# An antibody Fv against an Arthrobacter Hpt domain-containing protein

The target is an Hpt domain-containing protein from Arthrobacter.

Target sequence: MTRRCPPLMSLGQLHDLEDSLGGETEACKGFVSNFVDMWTGRFQRLSTAIRTEDLDGAMDAALSLCAASHMVGAKRLEQCAEELIGMLRTGCLQQASMALPSMGRCGRETVHRLVEDYVMRA

Starting Fv, with VH and VL each numbered sequentially: VH: EVQLLESGGGLVQPGGSLRLSCAASGITYSKIYVEYWVRQAPGKGLEWIGSIYSFDPEATYYADSAKGRFTISRDNSKNTLYLQMNSLRAEDTAVYYCARLERYGNELSGLWGQGTLVTVSS VL: DIQMTQSPSSLSASVGDRVTITCQASESISDNRLAWYQQKPGKAPKLLIYRASTLQSGVPSRFSGSGSGTDFTLTISSLQPEDFATYYCQQYRYFSSSGNTFGGGTKVEIK

Computed backbone of the complex, before any changes:
Amino acid sequence: MTRRCPPLMSLGQLHDLEDSLGGETEACKGFVSNFVDMWTGRFQRLSTAIRTEDLDGAMDAALSLCAASHMVGAKRLEQCAEELIGMLRTGCLQQASMALPSMGRCGRETVHRLVEDYVMRA
Amino acid sequence: EVQLLESGGGLVQPGGSLRLSCAASGITYSKIYVEYWVRQAPGKGLEWIGSIYSFDPEATYYADSAKGRFTISRDNSKNTLYLQMNSLRAEDTAVYYCARLERYGNELSGLWGQGTLVTVSS
Amino acid sequence: DIQMTQSPSSLSASVGDRVTITCQASESISDNRLAWYQQKPGKAPKLLIYRASTLQSGVPSRFSGSGSGTDFTLTISSLQPEDFATYYCQQYRYFSSSGNTFGGGTKVEIK
């Protein structure tokens, strides 16, 4: 794949999410706020499942993260999750474990950007 | 509405240490907020000391005057913000405020405690 | 850290006067994240304006803010007795190693 590194977040996808919620900006900010609040726990669950070689738990955590990232416009994190899902489908737990530090940094940067540029922008 | 109350101020000798607390009480609108420590020496202006984020307690930021001597932390189970001050000097004498910036509906709410006095003197 | 230069450091004015206070940042302020605070002696600061021009709920309409980039202004259109206080600007960033710095303050005194 010759894909360029996607942006951390997409305001366009956030506006699409607002539209799907009937134009309710407050509801959308609430939804994104929940994503931000859950990030650390989601990443810890994923990391633990990979460390303990719980492939089914790791796949569940990765799929959930991928879907949530897509809905909030977290494009770079979504790509990280898609790549991790590919590794898990082939049973490559060691490769998945090696990808976790980069994914962790991406996720942290993503939630900080979502807060700064969307959730707390009043 | 959230109310902030600082405690732990007092008289301390140069070279000493002191830990300030900021207890938050009441109902918060969002789990996403930023907390600050700000100090004000007698007759002087406001000086930002450092910040911590509710959604990422490991993301702490410090003014140059505080780096290496002061540590900001948060105990979410007690809803309490801390400032650990070490190697205190006379120029650290000030009223220390905790403050919180949070989104309240479509508005930004800035909350301040009443302050606690720290005196560094022989 | 972004340096915030506030001017004047003090001023004398009468009730009813138009008062203008300026604040200049050493570098451009992203998304106009600049706040104005009022502080009376012995009290904690009170937020008046955020994002350069948005009045906090409950703040009288005689207060207004303007500006962008590096230059910002707080205006009190008709000064009232309760407005004699010290005013501070603050650049605020939710996530930034460049800090959340305050201007030096402007004391507004009765003439």

Every structure and every verdict on binding here comes from prediction, and none has been measured.

## 1. VH G105E and VH N106D

We begin in CDR-H3, where VH G105 grazes target E26 and VH N106 rests against it. Our candidate makes both positions acidic.

The calculation strongly disfavors it, and we keep the starting design. No reliable binding arrangement emerges. Added negative charge beside a glutamate may be the trouble, but we cannot separate the two replacements here.

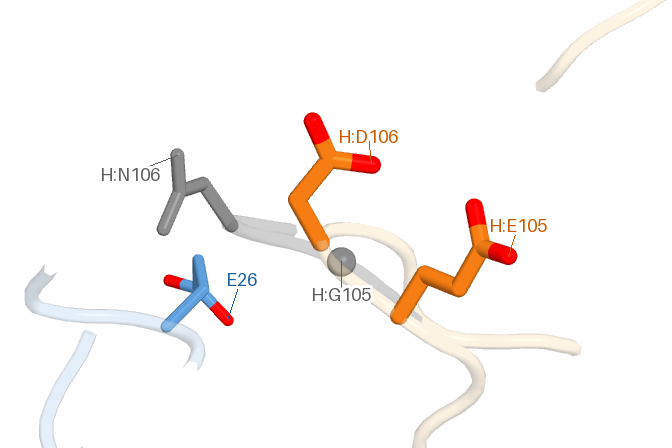
VH G105E and N106D near target E26, with old side chains in gray, new ones in orange and target residues in blue. Each close-up shows one of several predicted models, with close polar atoms joined by dashes; the description keeps to bonds found in a majority of the models.

## 2. VH N106S

Now take VH N106 alone, the asparagine lying against target E26, and shorten it to serine.

This candidate scores below the working design. Serine only brushes target E26 and A122, so it is probably too short to preserve the asparagine's fit.

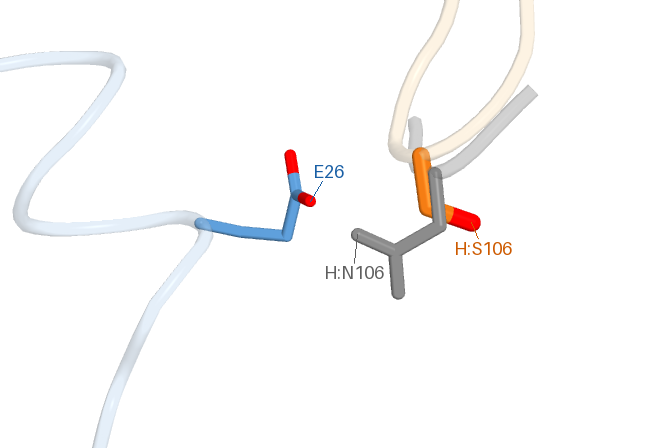
VH N106S beside target E26.

## 3. VL N100F

Over in CDR-L3, VL N100 has no persistent contact with the target. The replacement is phenylalanine.

The calculation favors it, and it becomes our working design. The ring makes no lasting target contact either. Elsewhere, VL Y94 loses a hydrogen bond to the backbone of target M120, and VH R103 comes near the similarly charged target K29. Neither explains the gain, which may arise within the antibody itself.

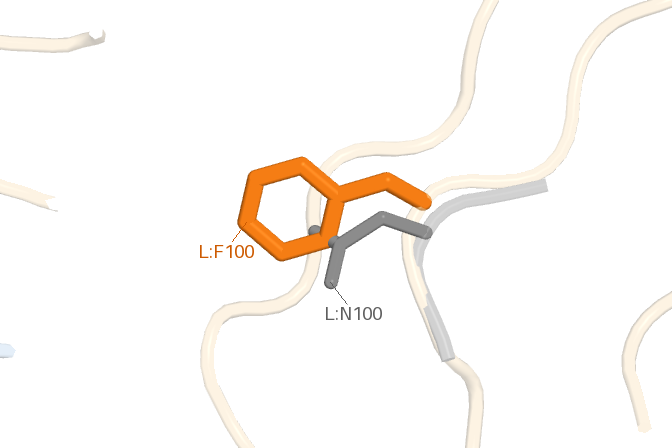
VL N100F, with no target residue near enough to draw.

## 4. VH R103D

Look at VH R103 in CDR-H3. It forms a salt bridge with target E26, lies against K29 despite their shared charge, and hydrogen-bonds to the backbone of V119. Aspartate reverses its charge.

By the score, the candidate is far inferior, and the prediction cannot place it with confidence. A short acid would likely repel E26 and could not donate the hydrogen bond to V119.

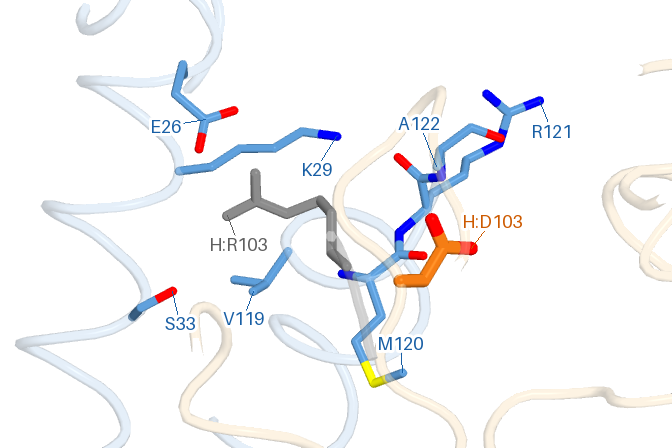
VH R103D laid onto the earlier design's pose, among target E26, K29, S33 and V119 through A122.

## 5. VH N106W

We return to VH N106, which in the working design only skims target E26 and A122, and try tryptophan.

This scores far below the working design, again without a trustworthy pose. The large ring may simply not fit. With serine also disfavored, the position seems particular about size and polarity.

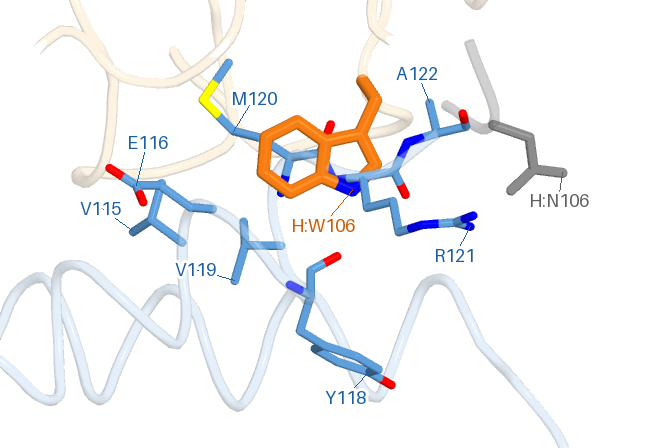
VH N106W laid onto the earlier design's pose, near target V115, E116 and Y118 through A122.

## 6. VH Y53L

In CDR-H2, VH Y53 leans on target H112 and hydrogen-bonds to E116. Leucine removes both the ring and the hydroxyl.

The candidate is superior by the score, so we carry it forward. Leucine keeps the H112 contact and gives up the hydrogen bond, while VL F95 gains contact with target M120. A smaller aliphatic side chain may let the neighboring loops settle better, outweighing the lost bond.

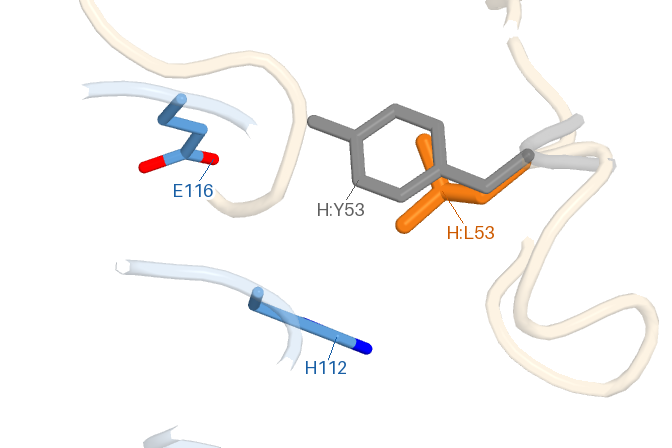
VH Y53L with target H112 and E116.

## 7. VH L108M and VL R51K

VH L108, in CDR-H3, lightly touches target M120 and A122. VL R51, in CDR-L2, sits near the positive target R121 and hydrogen-bonds to the backbone of A122. They become methionine and lysine.

Together they are heavily disfavored. Yet methionine sits against M120 and A122, and lysine keeps the hydrogen bond and adds contact with A122. VH R103 does lose touch with A122, perhaps through crowding, but the contacts hardly explain so large a drop, and we cannot assign it to either replacement.

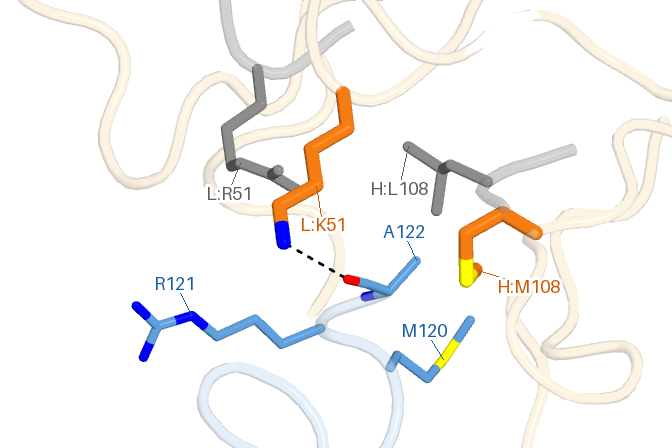
VH L108M and VL R51K around target M120, R121 and A122.

## 8. VH L53V and VH F55Y

Both replacements fall in CDR-H2. VH L53 rests on target H112, and VH F55 covers target V36, V111, H112 and V115.

The candidate scores about level with the working design, which stays. Valine scarcely reaches H112, tyrosine keeps its neighbors except V36, and VH R103 loses contact with target A122. Either these small changes are tolerated or their effects offset each other.

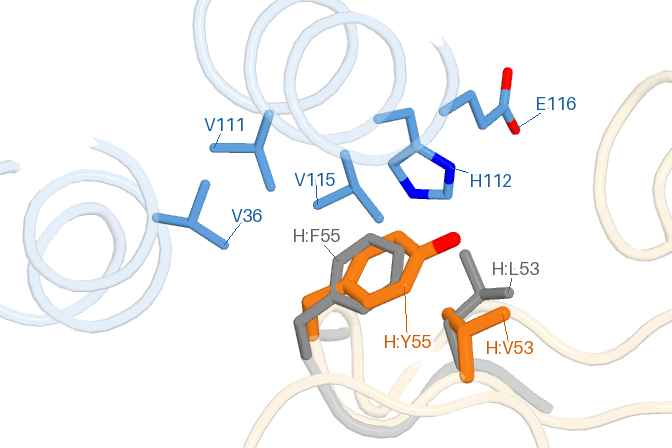
VH L53V and F55Y against target V36, V111, H112, V115 and E116.

## 9. VH L53F and VL Y94I

Here VH L53, on target H112, becomes phenylalanine, and VL Y94, which lies against target E116 from CDR-L3, becomes isoleucine.

The pair is inferior by the score. Phenylalanine holds no steady target contact. Isoleucine touches E116 and M120 and hydrogen-bonds to E116 through its backbone, while VL F95 trades target M120 for H112. Restoring a ring at VH 53 may be the cost, though this pair cannot establish that.

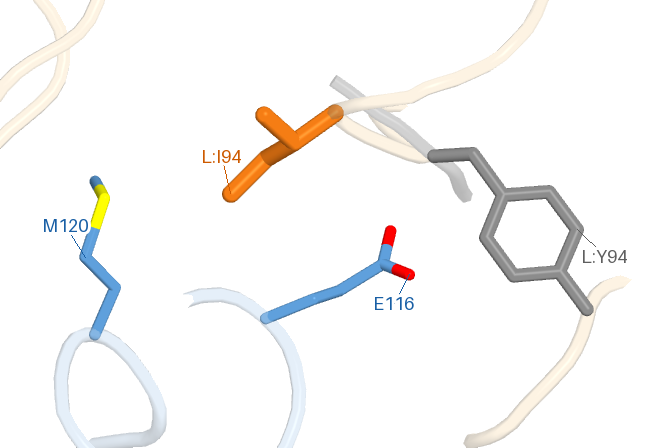
VL Y94I near target E116 and M120, with the old binder laid onto the new pose.

## 10. VH L108F

Next, VH L108, with its light touch on target M120 and A122, becomes phenylalanine.

The calculation disfavors this by a wide margin. The ring meets A122, but VH R103 and VL F95 both lose M120. VL Y94 picks up M120 and VL R33 gains a salt bridge with target E116, evidently without compensating. As with methionine, a replacement here may disturb the close fit around the target's C-terminal end.

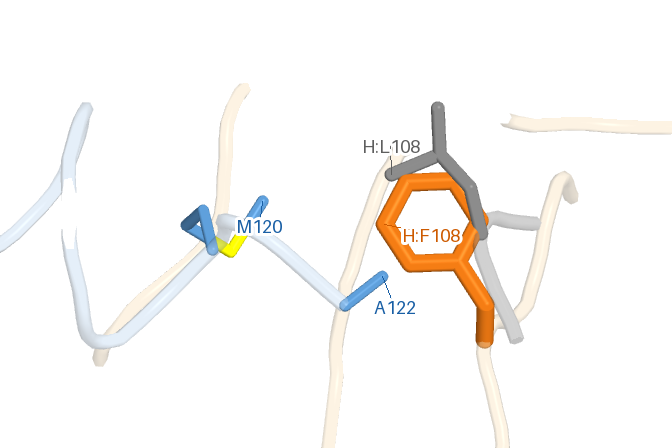
VH L108F beside target M120 and A122.

## 11. VH S109L and VL L34V

Neither VH S109 in CDR-H3 nor VL L34 in CDR-L1 makes sustained contact with the target. They become leucine and valine.

This candidate scores above the working design and takes its place. Both new side chains stay off the target, but VL R51 now rests against target R121. Better internal support for the loops is a plausible reason, and we cannot say which replacement supplies it.

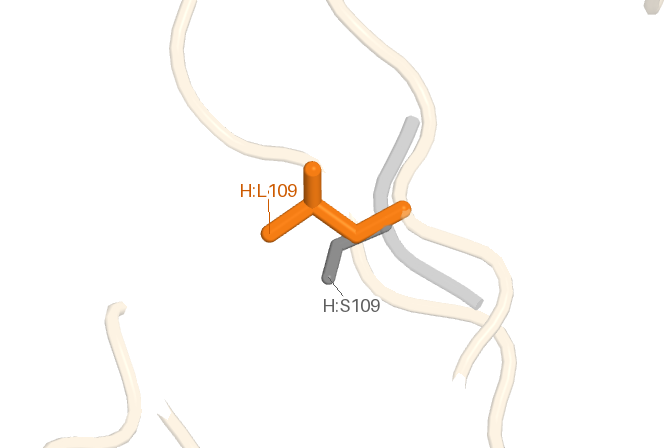
VH S109L, with no target residue close enough to show.

## 12. VH E107Q

VH E107, in CDR-H3, just brushes target A122. Glutamine keeps its shape and removes its charge.

The score is essentially unchanged, so we keep glutamate. Glutamine makes the same faint contact, suggesting that this charge matters little.

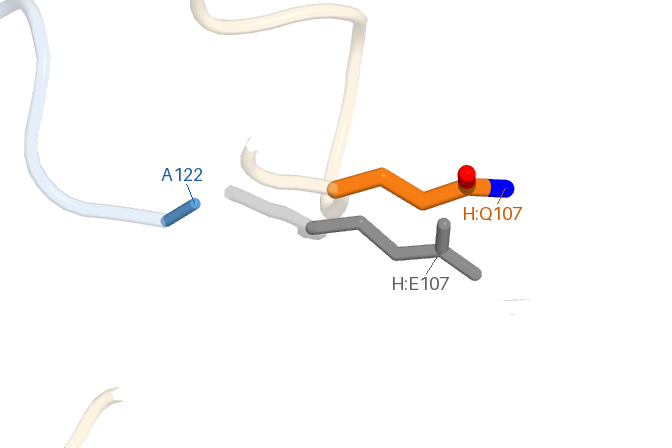
VH E107Q next to target A122.

## 13. VH G105E

Now we try glutamate by itself at VH G105, which grazes target E26.

The calculation has no real preference, and glycine stays. The glutamate makes no steady target contact and so may avoid E26. This shifts suspicion in our first candidate toward N106D or the combined charges, although the working design has changed since then.

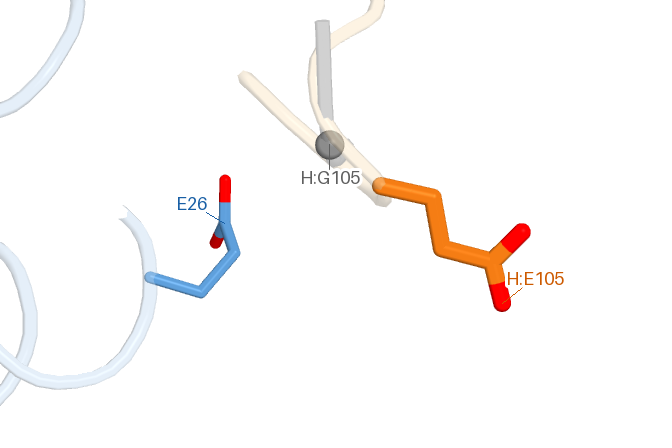
VH G105E near target E26.

## 14. VH R103K

VH R103 currently pairs with target E26, lies along K29, M120 and A122, and hydrogen-bonds to the V119 backbone. Lysine preserves its charge.

The candidate is disfavored. Lysine retains the salt bridge and touches M120 and A122, but loses the hydrogen bond and the snug contact with K29, whose charge remains nearby. So charge alone seems insufficient: arginine's broad guanidinium group can serve E26 and V119 at once.

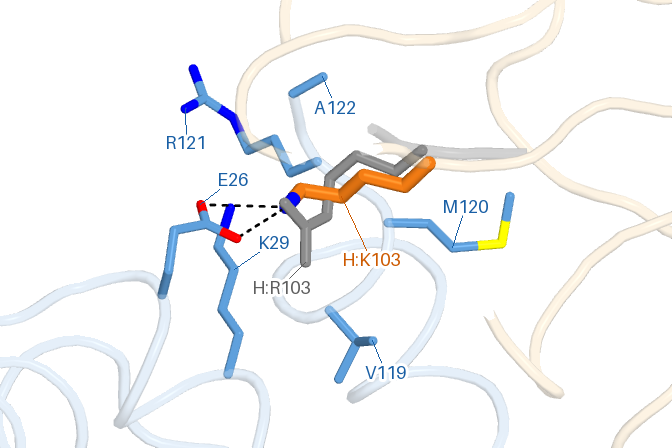
VH R103K among target E26, K29 and V119 through A122.

## 15. VH G105F

Back at VH G105, on the fringe of target E26, we put in phenylalanine.

It ties, more or less, with the working design, and is not kept. The ring does lie against E26, to no clear benefit. Accepting both an acid and an aromatic, this position probably has room to spare.

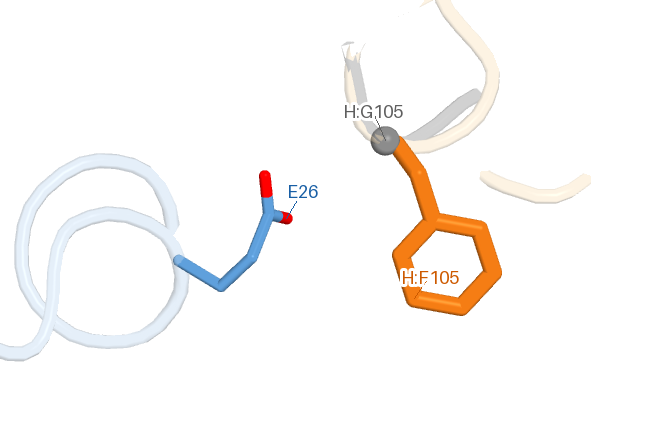
VH G105F beside target E26.

## 16. VH L53F

This time VH L53, resting on target H112, becomes phenylalanine with no accompanying replacement.

It scores below the working design. Yet the ring touches H112 and E116, VH Y61 gains a hydrogen bond to H112, and VL Y94 reaches target R113. Added contacts need not mean stronger predicted binding. With both tyrosine and phenylalanine trailing leucine, the likely lesson is that a ring fits poorly here.

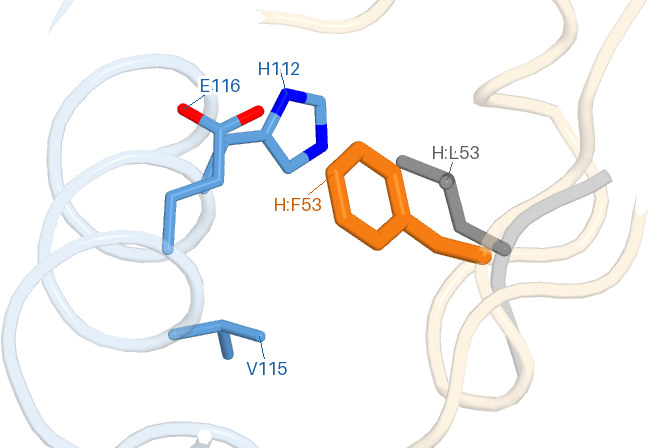
VH L53F with target H112, V115 and E116.

## 17. VL F95R

In CDR-L3, VL F95 lies against target E116 and M120, and its backbone hydrogen-bonds to E116. The replacement is arginine.

The result is far inferior by the score. Arginine forms a salt bridge with E116 and touches H112, but leaves M120 and approaches the positive target R113. Meanwhile VH R103 loses its bonds to target E26 and V119. The new charge pair apparently cannot repay the lost hydrophobic contact and that wider disruption.

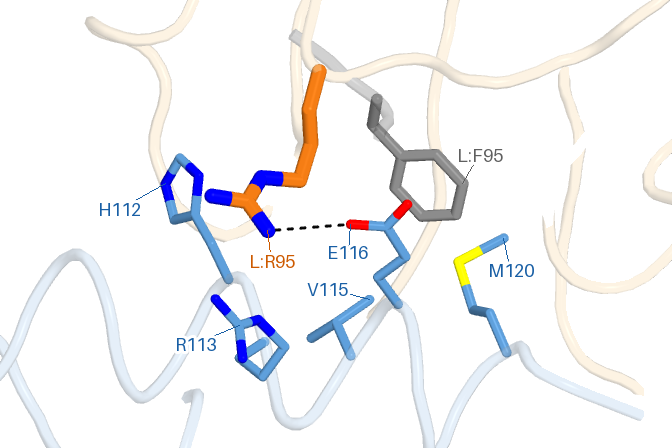
VL F95R among target H112, R113, V115, E116 and M120.

## What the predictions favor

The best design overall is candidate 11, carrying VH Y53L, VH S109L, VL L34V and VL N100F. It scores far above the start, with a confidently predicted interface.

Final design: VH: EVQLLESGGGLVQPGGSLRLSCAASGITYSKIYVEYWVRQAPGKGLEWIGSILSFDPEATYYADSAKGRFTISRDNSKNTLYLQMNSLRAEDTAVYYCARLERYGNELLGLWGQGTLVTVSS VL: DIQMTQSPSSLSASVGDRVTITCQASESISDNRVAWYQQKPGKAPKLLIYRASTLQSGVPSRFSGSGSGTDFTLTISSLQPEDFATYYCQQYRYFSSSGFTFGGGTKVEIK

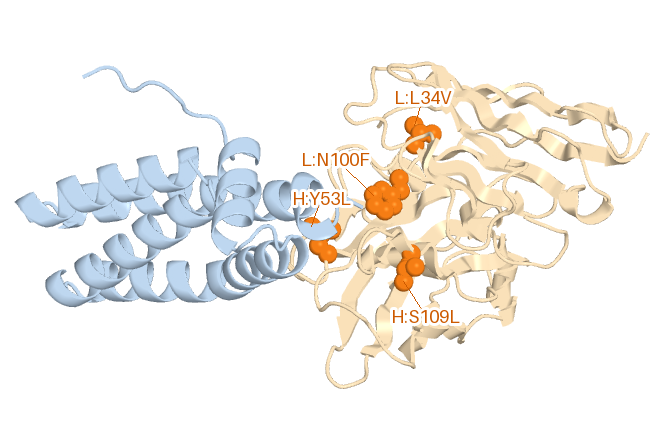
The final complex, with the target in pale blue, the binder in pale orange and side chains that differ from the start as orange spheres.

So what does this target want? The predictions favor hydrophobic cover for its helical face: VH I32 and F55 over target V36 and V115, VH I32, VH L101 and VL F95 on target M120, and an aliphatic leucine at VH 53 against target H112.

Around that center, the models use complementary charges. VH D56 pairs with target R108, VL D31 with R121, and VL R33 and R93 with D117, though none of these binder residues was varied. At VH 103 the preference is specifically for arginine, linking target E26 to the V119 backbone. VL Y50 and R51 hold the terminal target A122.

The predictions argue against rings at VH 53, phenylalanine at VH 108, arginine at VL 95, and added acid at both VH 105 and 106 together. They favor keeping VH N106 and L108, while VH 105 and 107 tolerate the changes tried. And they reward looking behind the interface, since some gains come from loop residues with no steady target contact at all.